# Editing a nanobody against a YdhG-like domain protein

Target, a YdhG-like domain-containing protein from the Terrabacteria group: MEKYNSFEEYIKPQSQRGREMLIELRSLILEAAPNVIESMGYGSPAFDLIPNAKLNDKIMLGGFKNHVSFYPHKDTIKVFKEELIPYKVLESTIQFSYKKDIPKDLVKRMVIHRFNKVNQK

Starting nanobody (VHH): QVQLVESGGGLVQAGGSLRLSCAVSGRTSSIYAMGWFRQAPGKEREFVATIRWSDGTTLYADSVKGRFTISRDTAKNMVFLQMNSLKIEDTALYYCAVIDREENGPMVFPDEYDYWGQGTQVTVSS

The site on the target comprised strand residues M60, G62, F64, Y71 and T93, loops containing Y42–S44, L55, K65 and L90–S92, and K74 on a helix. The nanobody engaged it mostly through CDR3, while its CDR2 residue L59 and framework residue F47 lay against target Y42 and its framework E44 formed a salt bridge with target K74.

Numbering runs sequentially along each chain rather than following an antibody scheme. All structures were computed, and each change in binding reflects a prediction of that variant's interface, not a measurement.

## Trial 1: N104Y, P106A, E112I

In CDR3, N104 only grazed the target, P106 rested on target S44, G62 and F64, and E112 lay against target F64 while hydrogen bonding to S69 and Y71. Replacing all three was predicted to weaken binding.

The nanobody shifted, and its E44 lost the salt bridge to target K74. Y104 and A106 made backbone hydrogen bonds to target Y10 and S44, respectively, but isoleucine could not supply the glutamate's hydrogen bonds, a plausible cost.

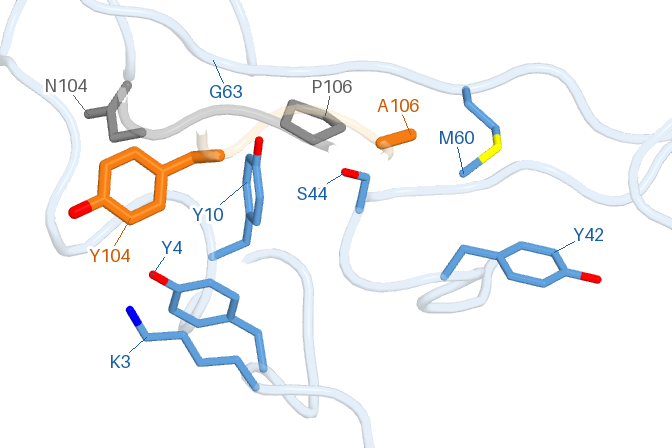
P106A and N104Y near target Y10, Y42 and S44, with old side chains in gray, new ones in orange and target residues in blue. The close-ups each come from a single predicted structure, whose polar contacts are dashed; the text follows the consensus of the predictions, so the two can differ.

## Trial 2: R101V

CDR3 residue R101 made only glancing contact with target F64. With valine there, predicted affinity was about the same, and the starting design remained the incumbent.

V101 had no consistent partner, and nearby contacts rearranged, with binder P106 leaving target G62 and F64 for M60. The arginine probably contributed little.

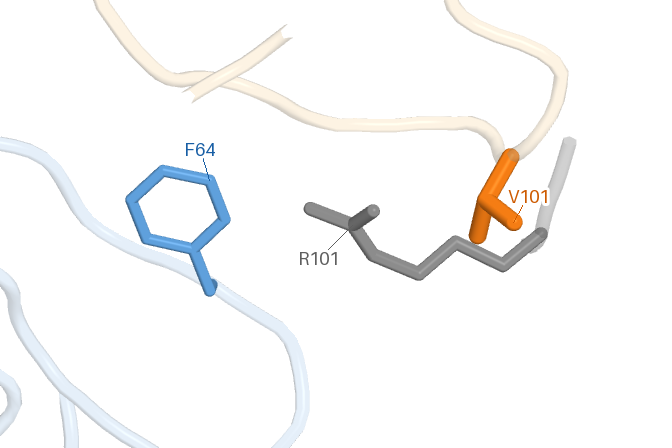
R101V beside target F64.

## Trial 3: G105L, D111E

In CDR3, G105 brushed target G63 and F64. Binder D111 sat against target L90, S92 and T93, hydrogen bonding to the backbone of the latter two and to the T93 side chain, despite the like charge of E91 nearby. The modelled interface deteriorated sharply with these edits.

In a shifted pose, L105 met target F64, and E111 lacked the bond to the target's T93 backbone. Either larger side chain could have displaced the loop.

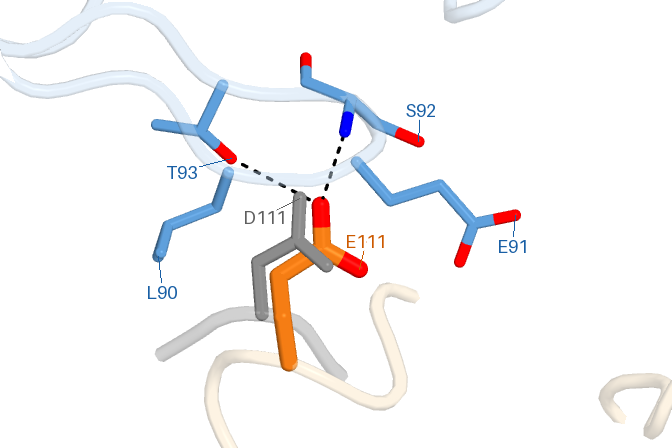
D111E with target L90, E91, S92 and T93.

## Trial 4: L59Y, F109S

L59 in CDR2 leaned on target Y42, and F109 in CDR3 covered target L55, M60 and Y71. Editing both left predicted binding essentially unchanged.

Y59 lay on target Y42 and G43 and hydrogen bonded to E2, whereas S109 retained only target Y71. A gain at one position may have offset a loss at the other, or both effects may have been small.

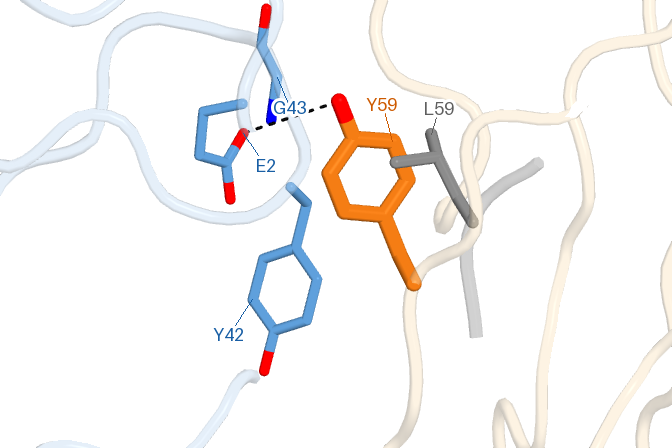
L59Y with target E2, Y42 and G43.

## Trial 5: G105L, P106H, E112W

These CDR3 positions gathered around target F64, with P106 also touching target S44 and G62, and E112 bonding to target S69 and Y71. Predicted affinity fell steeply.

The nanobody could not be placed reliably, so its new contacts were unknown. Three enlargements around one aromatic ring may have been more than the site could accommodate.

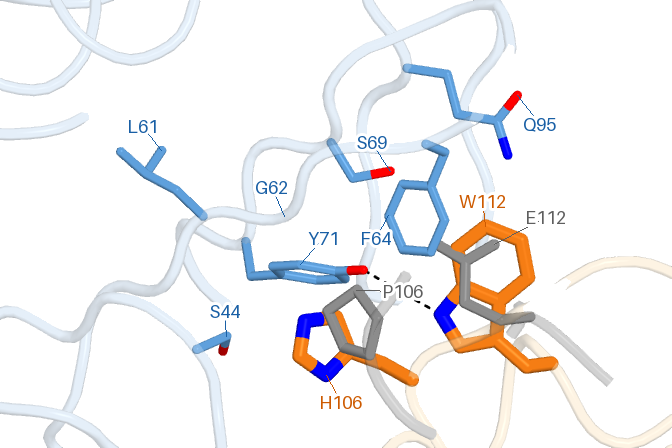
P106H and E112W near target S44, G62, F64, S69 and Y71.

## Trial 6: D111N

Binder D111, hydrogen bonded to target S92 and T93, became a neutral residue of similar size. This edit alone was predicted to weaken binding.

N111 still touched target L90 and bonded to S92 and T93, but no longer to their backbone. A carboxylate is a strong acceptor for backbone NH groups, and that apparently mattered more than relieving repulsion from target E91.

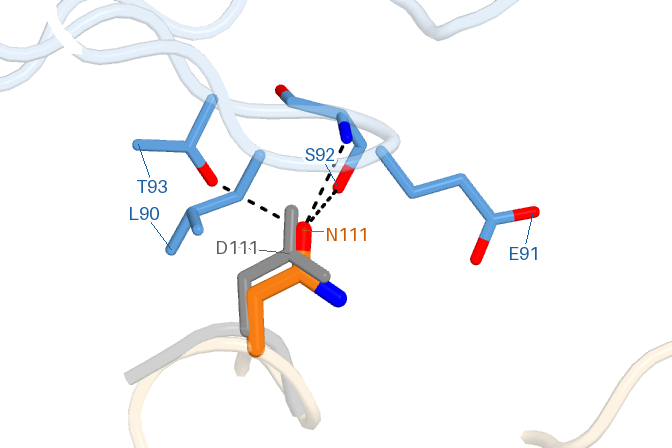
D111N beside target L90, E91, S92 and T93.

## Trial 7: N104S, D111E

Binder N104 skimmed target Q14 and G63–K65, while D111 held the target backbone at S92 and T93. With serine and glutamate in their places, the modelled interface deteriorated.

S104 only brushed target F64. E111 kept the backbone bonds, but binder P106 came away from target G62 and F64. The extra methylene at 111 may have altered how the loop sat, though this trial alone could not separate the edits.

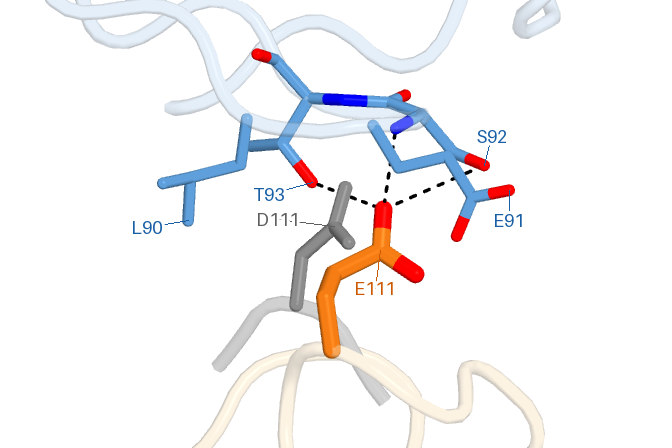
D111E against the target segment L90–T93.

## Trial 8: P106S, V108G

Within CDR3, P106 contacted target S44, G62 and F64, and V108 contacted target Y42. Predicted affinity held roughly steady after both were replaced.

S106 hydrogen bonded to target Y10 and S44, while G108 scarcely reached target Y42. The new polar contacts may have compensated for lost nonpolar packing.

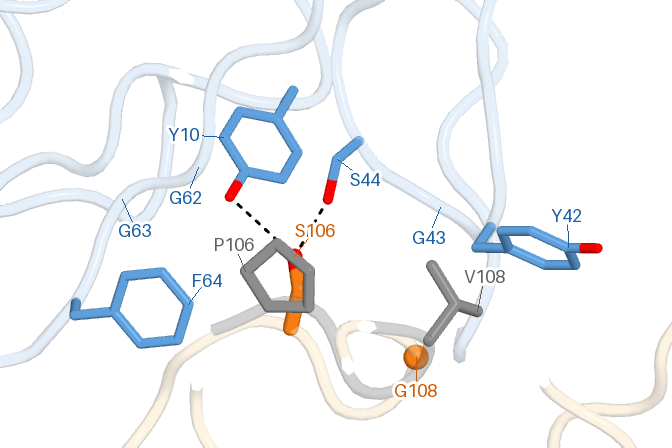
P106S and V108G with target Y10, Y42, S44 and F64.

## Trial 9: R52H, G105L

R52 in CDR2 had no lasting contact with the target, and G105 lightly touched target G63 and F64. The pair of edits lowered predicted affinity.

H52 grazed target M1, and L105 pressed on target F64. The nanobody shifted, separating its F47 from target Y42. The shift echoed trial 3 and suggested that leucine was too bulky at 105, although G105L was never tried alone.

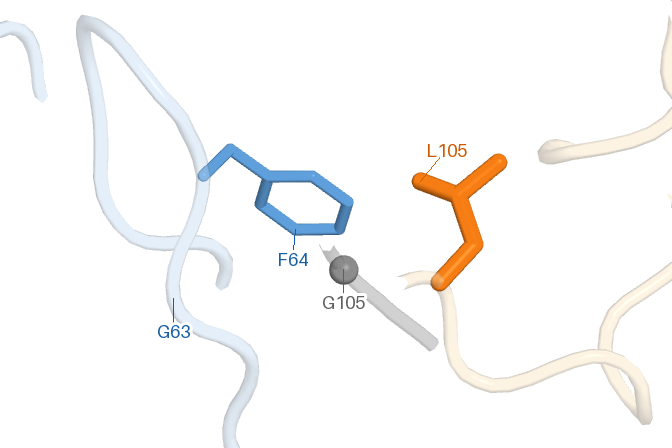
G105L beside target G63 and F64.

## Trial 10: E103D, D111E, E112L

Three acidic CDR3 residues changed. E103 lay on target F64 and bonded to the K65 backbone, D111 bonded to target S92 and T93, and E112 to target S69 and Y71. Binding was predicted to weaken.

D103 no longer bonded to target K65, E111 missed the backbone of target T93, and L112 made only faint contacts. Each position gave up hydrogen bonding, so any of them could have contributed.

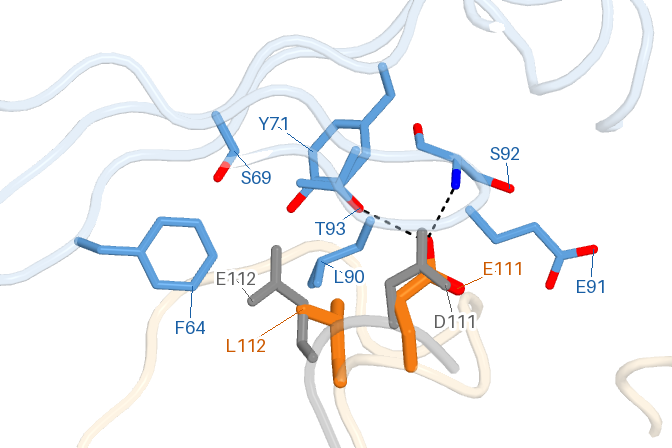
D111E and E112L with target F64, S69, Y71 and L90–T93.

## Trial 11: N104S

Binder N104, loosely touching target Q14 and G63–K65, was now edited alone. The modelled interface neither improved nor deteriorated appreciably.

S104 brushed target F64, and binder P106 again left target G62 and F64 for M60. Since these changes were tolerated here, D111E was the likely cause of the decline in trial 7.

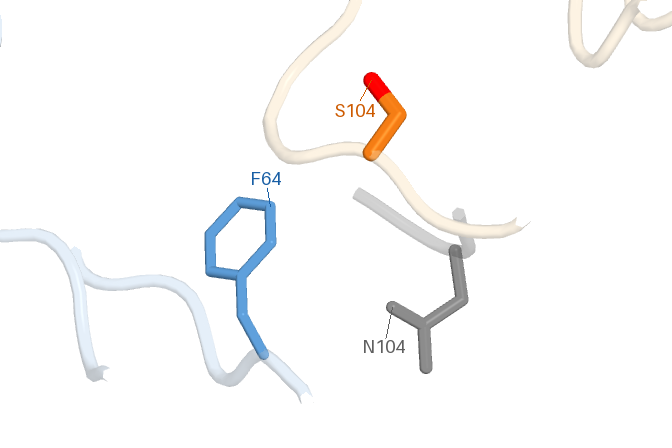
N104S near target F64, with the old binder laid onto the new pose.

## Trial 12: E112L

Binder E112 combined packing against target F64 with hydrogen bonds to S69 and Y71. Predicted affinity fell with leucine as the only change.

L112 hardly reached target Y71 and made neither bond. This position appeared to need a polar partner for the target's hydroxyl groups, which a hydrocarbon side chain cannot provide.

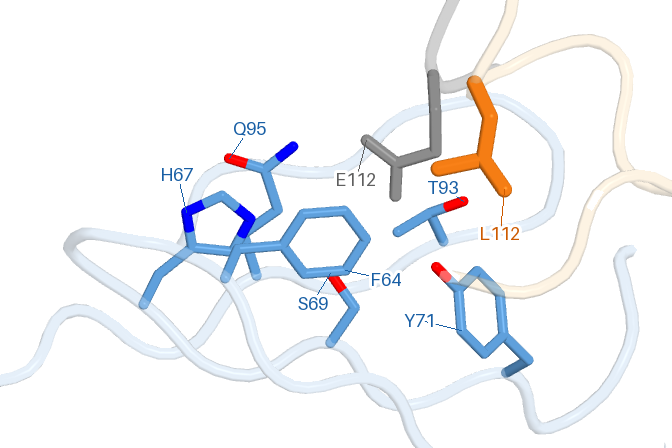
E112L among target F64, S69, Y71 and Q95.

## Trial 13: R52H, D111Y

Binder R52 lacked a regular partner, whereas D111 fitted closely against target L90, S92 and T93. Together the edits were predicted to weaken binding greatly.

H52 met target K3. Y111 touched and hydrogen bonded to target E91, abandoning the bonds to S92 and T93. Given trial 6, losing that network was the likelier explanation.

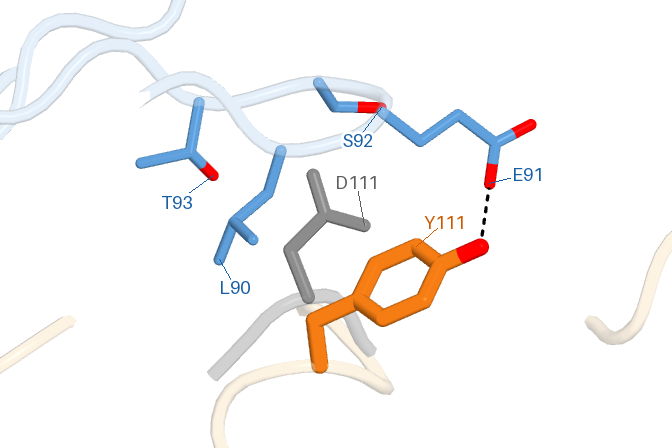
D111Y with target L90, E91, S92 and T93.

## Trial 14: L59F

In CDR2, L59 rested against target Y42. Phenylalanine was predicted to strengthen binding, and this variant became the incumbent.

F59 kept target Y42 and also covered G43. A flat ring can lie close to a glycine backbone, so broader packing probably explained the gain. Tyrosine had reached the same residues in trial 4, where its hydroxyl or the accompanying F109S may have cancelled a benefit.

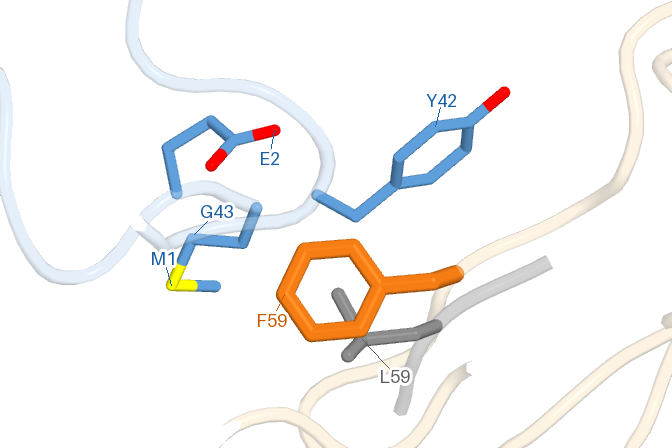
L59F with target M1, E2, Y42 and G43.

## Trial 15: E102D, E112D

Two CDR3 glutamates were shortened: E102, which formed a salt bridge with target K65, and E112, which touched target F64 and bonded to S69 and Y71. The modelled interface improved, and both edits joined L59F in the incumbent.

D102 kept the salt bridge and added packing against target K65. D112 retained target F64 and the Y71 bond but lost the bond to S69. Shorter acids may have supplied the same charge with less flexibility, though neither edit was tested separately.

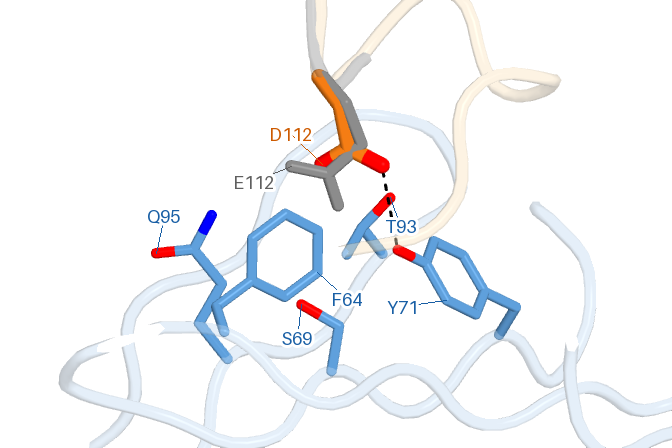
E112D near target F64, S69, Y71 and T93.

## Trial 16: F109V

The ring of binder F109 spanned target L55, M60 and Y71. Exchanging it for valine made little difference to predicted affinity, and the incumbent stayed.

V109 touched only target Y71, while neighbouring binder V108 picked up target M60. The ring seemed dispensable, perhaps because the neighbour took over part of its surface.

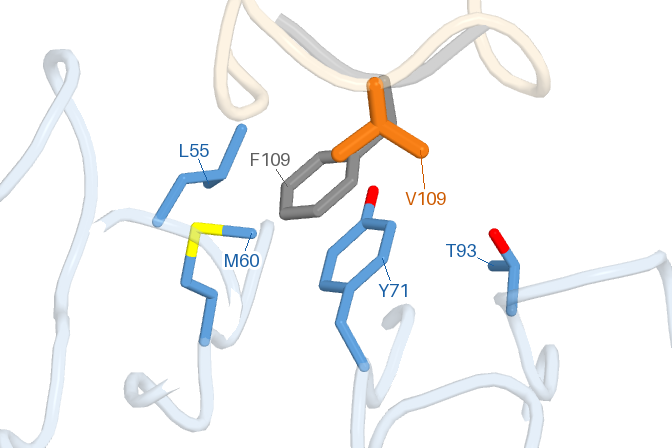
F109V with target L55, M60, Y71 and T93.

## Trial 17: T57I, G105S, F109M

T57 in CDR2 lay against target M1. In CDR3, G105 grazed target G63 and F64, and F109 covered target L55, M60 and Y71. Predicted affinity rose, and all three edits were carried forward.

I57 had no stable target contact, S105 settled on target F64, and M109 kept target Y71, with binder V108 again reaching target M60. Binder E103 added packing against target K65, while D112 left target F64. Serine may have added contact without leucine's bulk, but the gain could not be assigned to one edit.

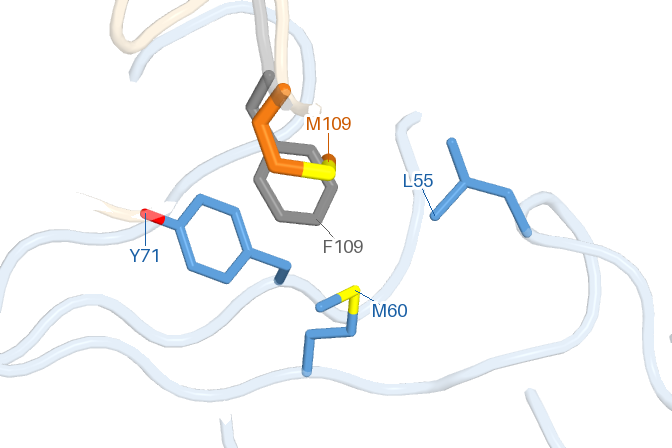
F109M with target L55, M60 and Y71.

## The final design

The best design carried T57I, L59F, E102D, G105S, F109M and E112D. Its interface was modelled with confidence, and its predicted binding was far stronger than that of the start.

Final nanobody: QVQLVESGGGLVQAGGSLRLSCAVSGRTSSIYAMGWFRQAPGKEREFVATIRWSDGITFYADSVKGRFTISRDTAKNMVFLQMNSLKIEDTALYYCAVIDRDENSPMVMPDDYDYWGQGTQVTVSS

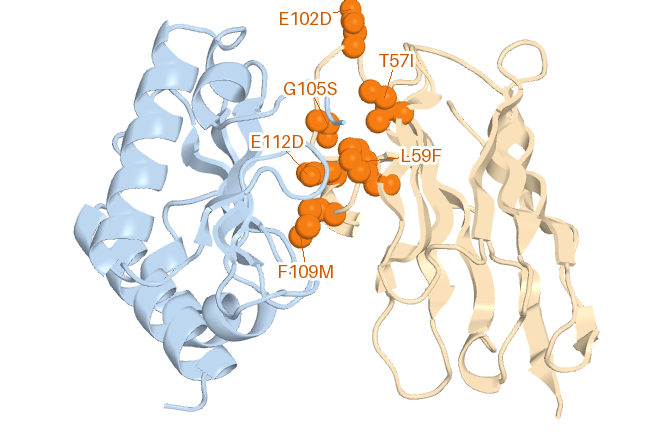
The final complex, with the target in pale blue, the binder in pale orange and side chains that differ from the start as orange spheres.

## What this target wants from a binder

The predictions favored two acidic anchors in CDR3. Position 111 did best as aspartate, bonded to the target backbone at S92 and T93. Position 112 suited an acid able to bond to target Y71, with aspartates at 102 and 112 favored as a pair. In the final model, binder D102 and E103 both engaged target K65, D102 now through a backbone hydrogen bond, and framework E44 paired with target K74.

Around target Y42, the predictions favored nonpolar packing from binder F47, V108 and especially F59, the only gain traced to a single edit. Small S105 and P106 on the binder fitted against target F64. Binder positions 101, 104 and 109 were more permissive, and a smaller nonpolar residue at 109 sufficed to touch target Y71.

The predictions argued against neutralizing or enlarging binder D111 and against a hydrophobic residue at 112. Leucine at 105 also looked worth avoiding, though that evidence came only from combined edits.